# Tuning a minibinder against PtpB

The target is the low molecular weight protein-tyrosine-phosphatase PtpB from Staphylococcaceae: MRIIFVCTGNTCRSPLAESIAKQYMPDIEIESRGIFAMDGAPVSAHSMDILKSKGYPEPDSAQSLGDGVNEADLILTMTREHQQIIQSMDPDVHNVFTLNEYVGLDGDIADPIGGSKATYEKAFEQIDHAVRLLSKKLENEQ

The starting design is a helical minibinder of 73 residues: DVMRRLMRRTVRQMLRYLRRLKDDFPDSREIDRIIRELEDFLRDEDNSLRSFIRLRQRAERTIRRYQDELANR

Predicted starting complex, target first:
């Protein structure tokens, strides 16, 4: 099974989701992408510091969306807008949801870019909660 | 379209943070230049996706650098 997390730049939010998901679901192929990513851009210092402080695996540098999105079993976006953009790029893609919607939560995971460490910690907590629910959801579907 | 809405929202968010940083670094010409470029993006309907990605990258780098500078005070 292959899951791709998507945000805007692949530097703030989806790297958090990637790292957290790898910890909870080590047997699942986990990747992340950004709709407006510049390939090779470093993960945000705040996001990296949070992951390191909590012992999560380090994510790779930013990657653009690319063709690989069509081959994923599940595409989980941080926001509804991300989902809509992917859907408009390829109308035949039916396996794209927001992370929160897929796990039964409301709303979007806001972009912390430019914010304080506390802003990034809030995004981390939202993503960690949603990915923990994702892990339980996928385990039960076995 | 949804992509254009996402680009514009991203620009507005970056402007908010750069304007806050400007309060702490009032003499920074780099912050001034990036603010002006982001404001120009919102005024101009002909901007390409590629130009947006480059602008976003530069703005992110400036924000991160000045946040680090502020944290060292």
């Amino acid at each position: 099974m292959r899951i791709i997390f998507v945000c805007t730049g692949n530097t703030c939010r989806s790297p958090l989701a990637e790292s957290i998901a790898k910890q909870y679901m080590p047997d699942i192929e986990i990747e992340s992408r950004g709709i407006f990513a510049m390939d090779g851009a470093p993960v945000s210092a705040h996001s990296m510091d949070i992951l390191k402080s909590k012992g999560y695996p380090e994510p790779d540098s930013a990657q653009s969306l690319g063709d690989g999105v069509n081959e994923a079993d599940l595409i989980l976006t941080m926001t509804r807008e991300h989902q809509q953009i992917i859907q408009s790029m390829d109308p035949d893609v039916h396996n794209v949801f927001t992370l929160n919607e897929y796990v039964g939560l409301d709303g979007d995971i806001a972009d912390p870019i430019g914010g304080s460490k506390a802003t990034y910690e809030k995004a981390f907590e939202q993503i960690d909660h949603a990915v923990r629910l994702l892990s339980k959801k996928l385990e039960n579907e076995q | 379209d949804v992509m254009r809405r996402l680009m514009r929202r991203t620009v507005r968010q970056m402007l908010r943070y750069l304007r806050r940083l400007k309060d702490d670094f009032p003499d920074s010409r780099e912050i001034d230049r990036i603010i002006r470029e982001l404001e120009d993006f919102l005024r101009d309907e002909d901007n390409s996706l590629r130009s947006f990605i480059r602008l976003r990258q530069r703005a992110e780098r400036t924000i991160r650098r000045y946040q680090d500078e502020l944290a060292n005070r």

The site spans several target loops, including those bearing T11, F36 and D111 to S116, and neighbouring helices that supply H46, E81, I85 and Y120. It offers a mix of nonpolar, polar and charged groups.

All structures and binding effects here come from calculation, not experiment. Each mutant is built on and compared with the baseline, the best design so far. Mutated positions always belong to the binder.

## R16F

R16F, in helix 1, makes a far better predicted binder and becomes the baseline. The starting design cannot be placed reliably on PtpB, and F16 makes no consistent contact with the target, so contacts do not explain the gain. Trading a charged side chain for an aromatic one may act indirectly, through the binder's own fold.

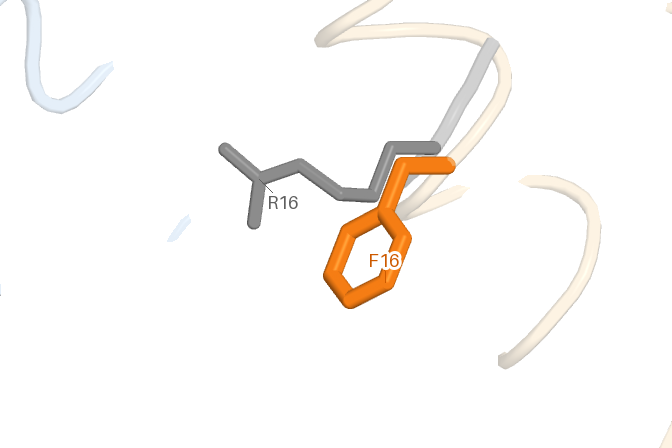
R16F, with the old side chain in gray and the new one in orange; target residues, blue in these close-ups, are too distant to appear. These views use one predicted model apiece and draw its polar contacts as dashes; the text follows the consensus of the predictions, so the two can differ.

## M7V and Y17H

With M7V and Y17H together in helix 1, predicted affinity rises, and both are carried forward. V7 rests against the target's F36, as methionine did. Y17 lay against the target's G114 and G115, whereas H17 touches G114 and hydrogen-bonds to its backbone. Glycine leaves its backbone accessible to a polar ring like histidine's, so this bond may help, but neither mutation is tested alone.

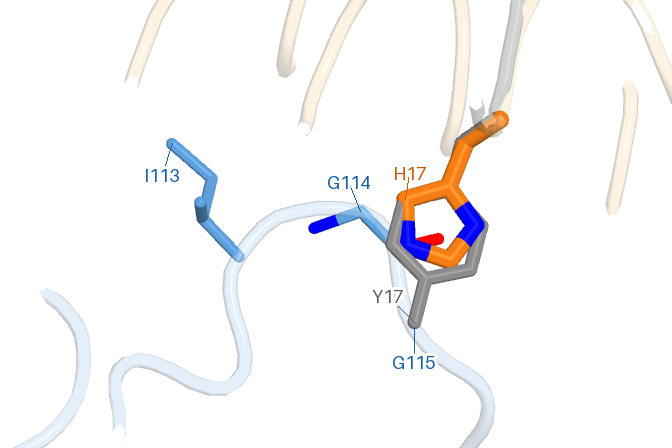
Y17H beside the target's I113, G114 and G115.

## V7Q

The V7Q mutant is predicted to bind worse, so valine stays. Q7 still meets the target's F36, and the binder's R56 gains contact with the target's T8. No lost contact accounts for the decline, though a polar amide is plausibly a poorer neighbour for a phenyl ring than valine is.

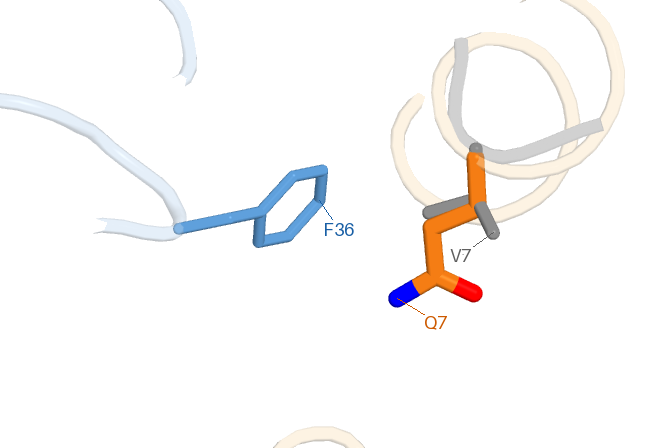
V7Q next to the target's F36.

## L6E

Predicted affinity falls sharply with L6E, which is dropped. L6, in helix 1, sits against the target's F36 and I85, and with glutamate there the model finds no dependable binding position. A likely reason is the cost of pulling a charge out of water into nonpolar surroundings, with the target's acidic E81 also close by.

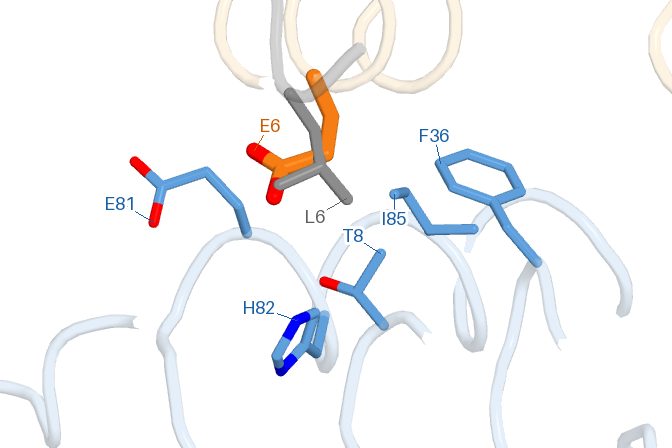
L6E among the target's T8, F36, E81, H82 and I85.

## R56H

R56H, in helix 3, gives a much poorer predicted binder and is set aside. R56 leans on the target's I113, while the histidine mutant has no well-defined placement. Arginine combines a long, partly nonpolar stem with a charged tip, and a short ring probably cannot fill the same role.

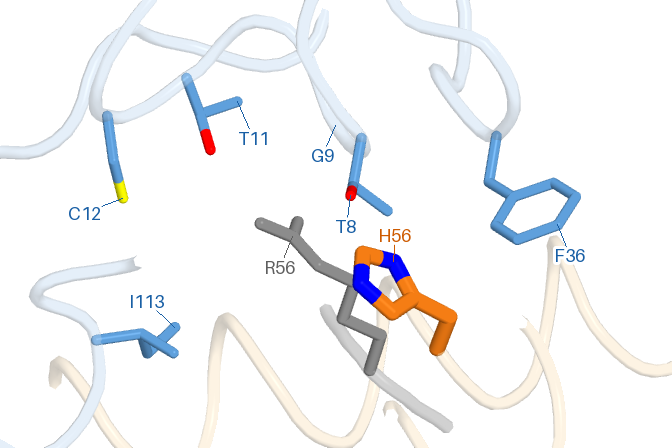
R56H with the target's T8, G9, T11, C12, F36 and I113.

## M3W and E60R

The mutant combining M3W and E60R is predicted to bind far worse, and neither mutation is kept. In the baseline, M3 in helix 1 contacts the target's F36 and I85, and E60 in helix 3 contacts its I113. The mutant cannot be positioned with any certainty. Tryptophan's bulk, the charge reversal at position 60, or both could be responsible.

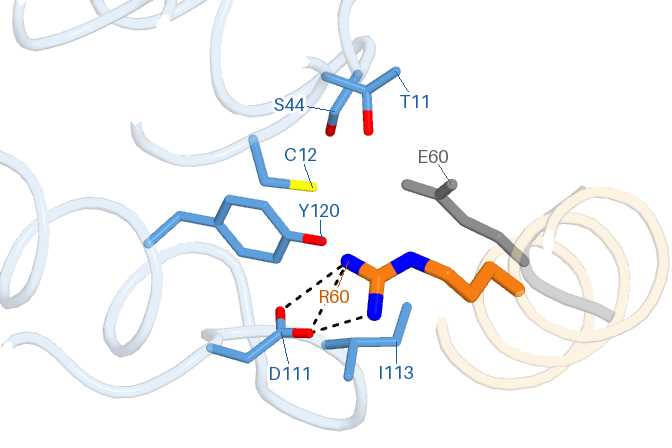
E60R amid the target's T11, C12, S44, D111, I113 and Y120.

## M3L

M3L lowers predicted affinity steeply, so the baseline stands. Methionine touches both F36 and I85 on the target, but leucine here reaches only F36. Both side chains are hydrophobic, which suggests that shape matters: a flexible, unbranched chain may settle into this patch more comfortably than a branched one.

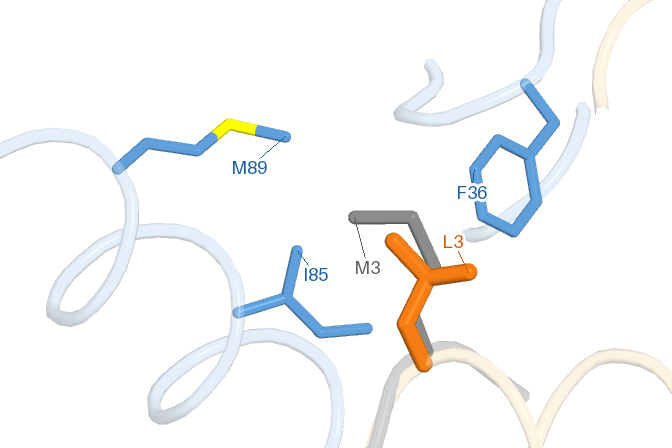
M3L near the target's F36, I85 and M89.

## R9N and H17K

Pairing R9N with H17K in helix 1 yields a far poorer predicted binder, which is discarded. The baseline's R9 forms a salt bridge with the target's E81, and H17 hydrogen-bonds to the backbone of the target's G114. The mutant has no trustworthy bound arrangement. Neutral asparagine cannot make a salt bridge, and lysine lacks histidine's ring geometry, but the two effects cannot be separated.

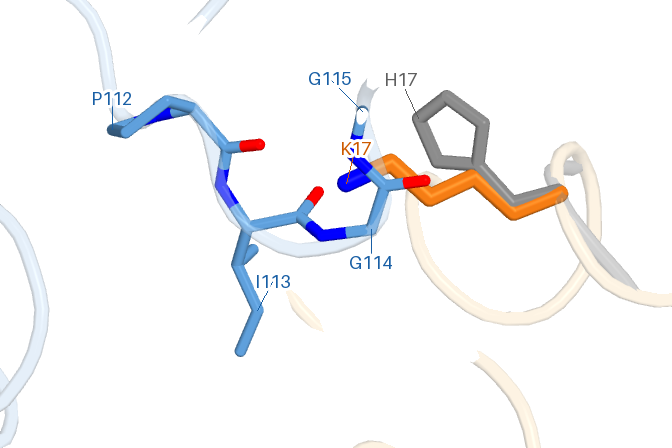
H17K, overlaid on the baseline's pose, with the target's P112, I113, G114 and G115.

## R64V

R64V, in helix 3, is predicted to bind far better and becomes the new baseline. R64 lay against the target's A45, whereas V64 rests on its H46. Other binder residues gain hydrogen bonds: E60 to the target's S44 and Y120, and Q67 to its H46. The compact side chain may let helix 3 seat itself so that these neighbours can reach their partners.

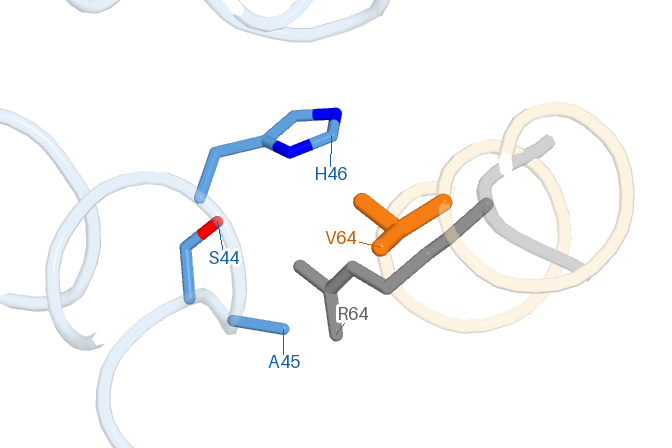
R64V beside the target's S44, A45 and H46.

## Q67F

With Q67F, predicted affinity drops a long way, and glutamine is retained. Q67, in helix 3, hydrogen-bonds to the target's H46 and to the backbone of its G114 and G115. The mutant's placement is unresolved. An amide can both donate and accept hydrogen bonds, while a phenyl ring adds bulk and offers no such partners, which probably explains the loss.

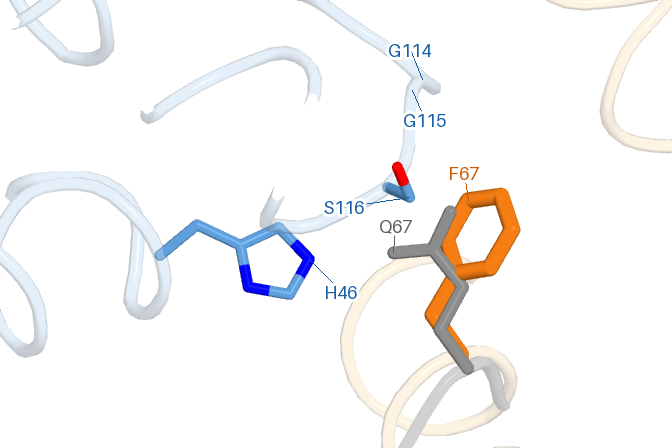
Q67F, superimposed on the baseline's pose, near the target's H46, G114, G115 and S116.

## L6E and T10A

L6E plus T10A, both in helix 1, is a much poorer predicted binder and goes no further. In this baseline, L6 only grazes the target's T8, F36, E81, H82 and I85, and T10 just brushes its D111 and I113. No reliable complex emerges for the mutant. L6E was damaging alone on an earlier baseline, so this result says little about T10A.

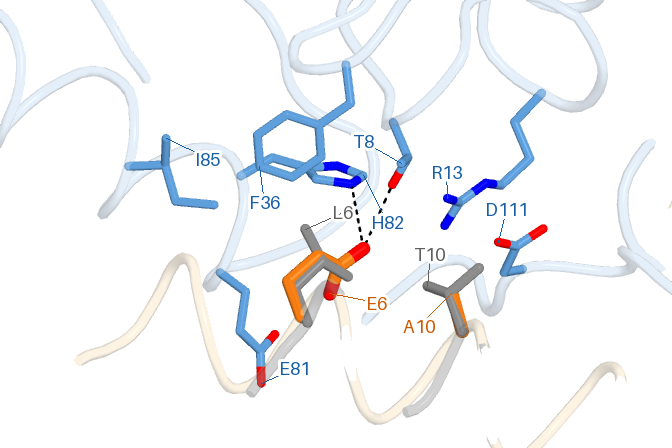
L6E and T10A with the target's T8, R13, F36, E81, H82, I85 and D111.

## M3L again

On the baseline containing V64, M3L is predicted to bind worse and is not adopted. This time leucine keeps methionine's contacts with both F36 and I85 on the target, and the penalty is smaller than before. Losing I85 therefore cannot be the whole explanation for leucine's showing. A subtler difference in fit is plausible.

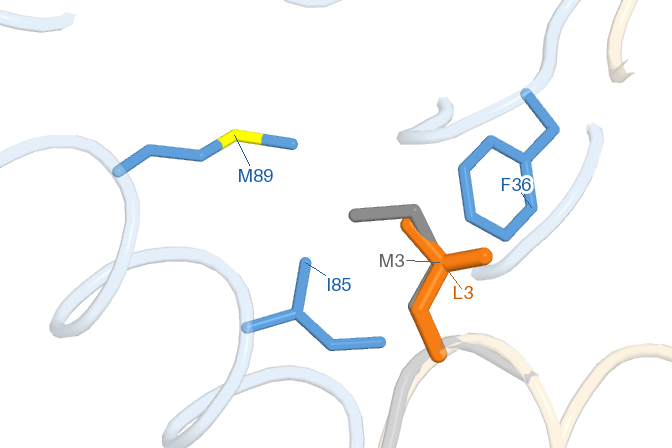
M3L alongside the target's F36, I85 and M89.

## M3L and V7Q

Predicted affinity falls when M3L and V7Q are combined, leaving the baseline unchanged. L3 still touches the target's F36 and I85, Q7 still touches F36, and the binder's L6 gains contact with that ring too. These contacts do not explain the decline, but it agrees with what each mutation did separately.

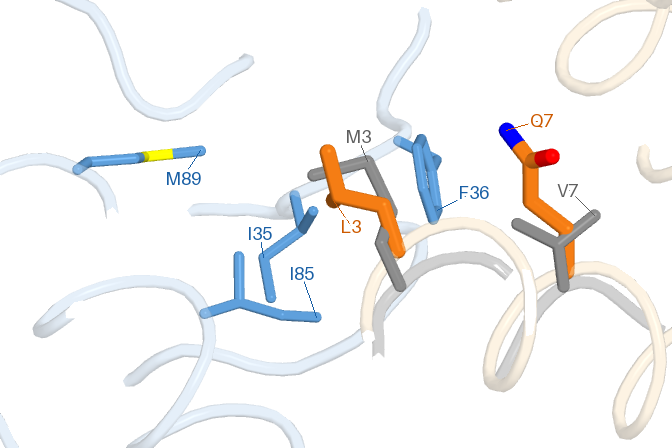
M3L and V7Q around the target's I35, F36, I85 and M89.

## R56H again

R56H is predicted to bind far worse on this baseline as well, so arginine remains. Here R56 hydrogen-bonds to the target's T11 besides lying against I113. H56 keeps only the I113 contact, and the binder's E60 loses its hydrogen bond to the target's Y120. Arginine's reach appears to matter both for its own contacts and for those of a residue one helical turn away.

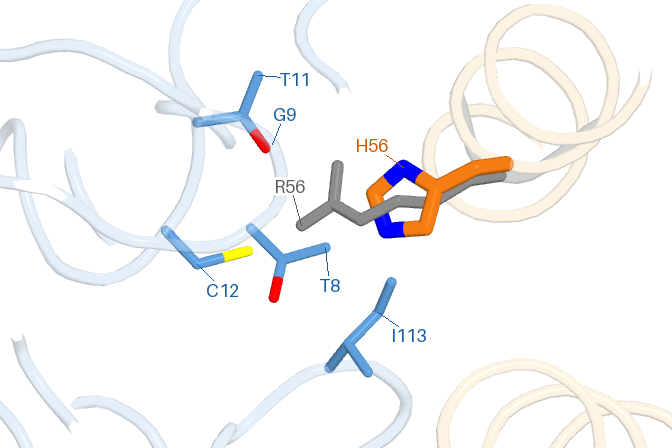
R56H facing the target's T8, G9, T11, C12 and I113.

## T10A

T10A alone makes a far poorer predicted binder and is not carried forward. Threonine's faint contact with the target's D111 and I113 gives way to no lasting contact for alanine, while the binder's L6 settles more firmly against the target's T8, F36 and E81. Such small changes hardly explain so large a loss. Threonine may fill space that helps hold helix 1 in position.

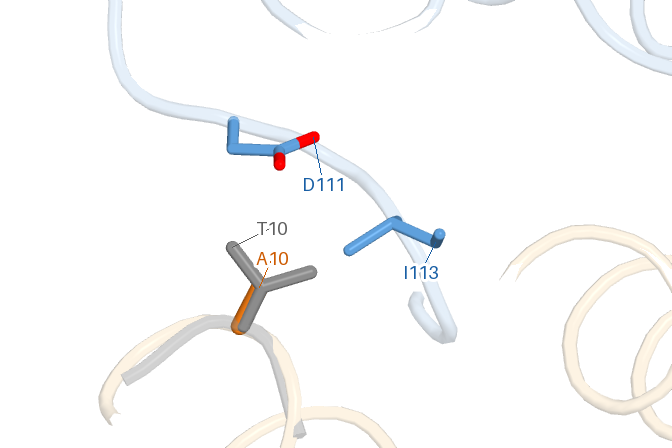
T10A opposite the target's D111 and I113.

## L6E and Q67F

Together, L6E and Q67F cause a steep fall in predicted affinity, and the baseline is kept. The mutant has no credible placement. It puts a charge where L6 lightly touches the patch around the target's F36 and I85, and removes the amide that bonds to its H46, G114 and G115. Each mutation was already very unfavourable alone.

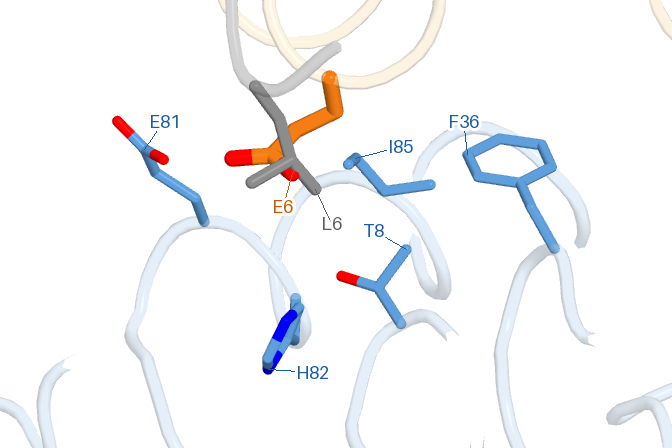
L6E surrounded by the target's T8, F36, E81, H82 and I85.

## The final design

The best design overall carries M7V, R16F, Y17H and R64V: DVMRRLVRRTVRQMLFHLRRLKDDFPDSREIDRIIRELEDFLRDEDNSLRSFIRLRQRAERTIVRYQDELANR

It is a far better predicted binder than the start, and its interface is modelled with confidence.

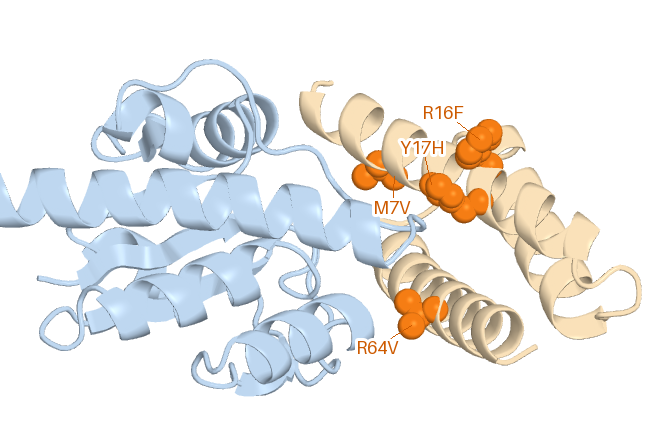
The final complex, with the target in pale blue, the binder in pale orange and the side chains that differ from the start as orange spheres.

## What PtpB wants from a binder

The predictions favor nonpolar cover for the target's F36, I85 and M38. The binder's M3, V7, L49, F52 and I53 gather around F36, with V2 and M3 against I85, and I53 also against M38. Methionine is preferred to leucine at position 3, valine to glutamine at 7, and leucine to glutamate at 6.

Along the target's D111 to G115 loop, the modelled interface relies on polar side chains that bond to backbone: the binder's Q13, H17 and Q67. Its M14 and I63 add nonpolar contact with the same loop.

Elsewhere, the predictions favor a long arginine at binder position 56, reaching the target's T11, and a compact valine at 64, against its H46. The binder's E60 bonds to the target's S44 and Y120, and its R9 pairs with E81, though neither is mutated alone.

The changes to avoid, on this computed evidence, are a negative charge at position 6, histidine at 56 and phenylalanine at 67. Positions with little or no contact also deserve care: threonine is strongly favored over alanine at 10, as is phenylalanine over arginine at 16.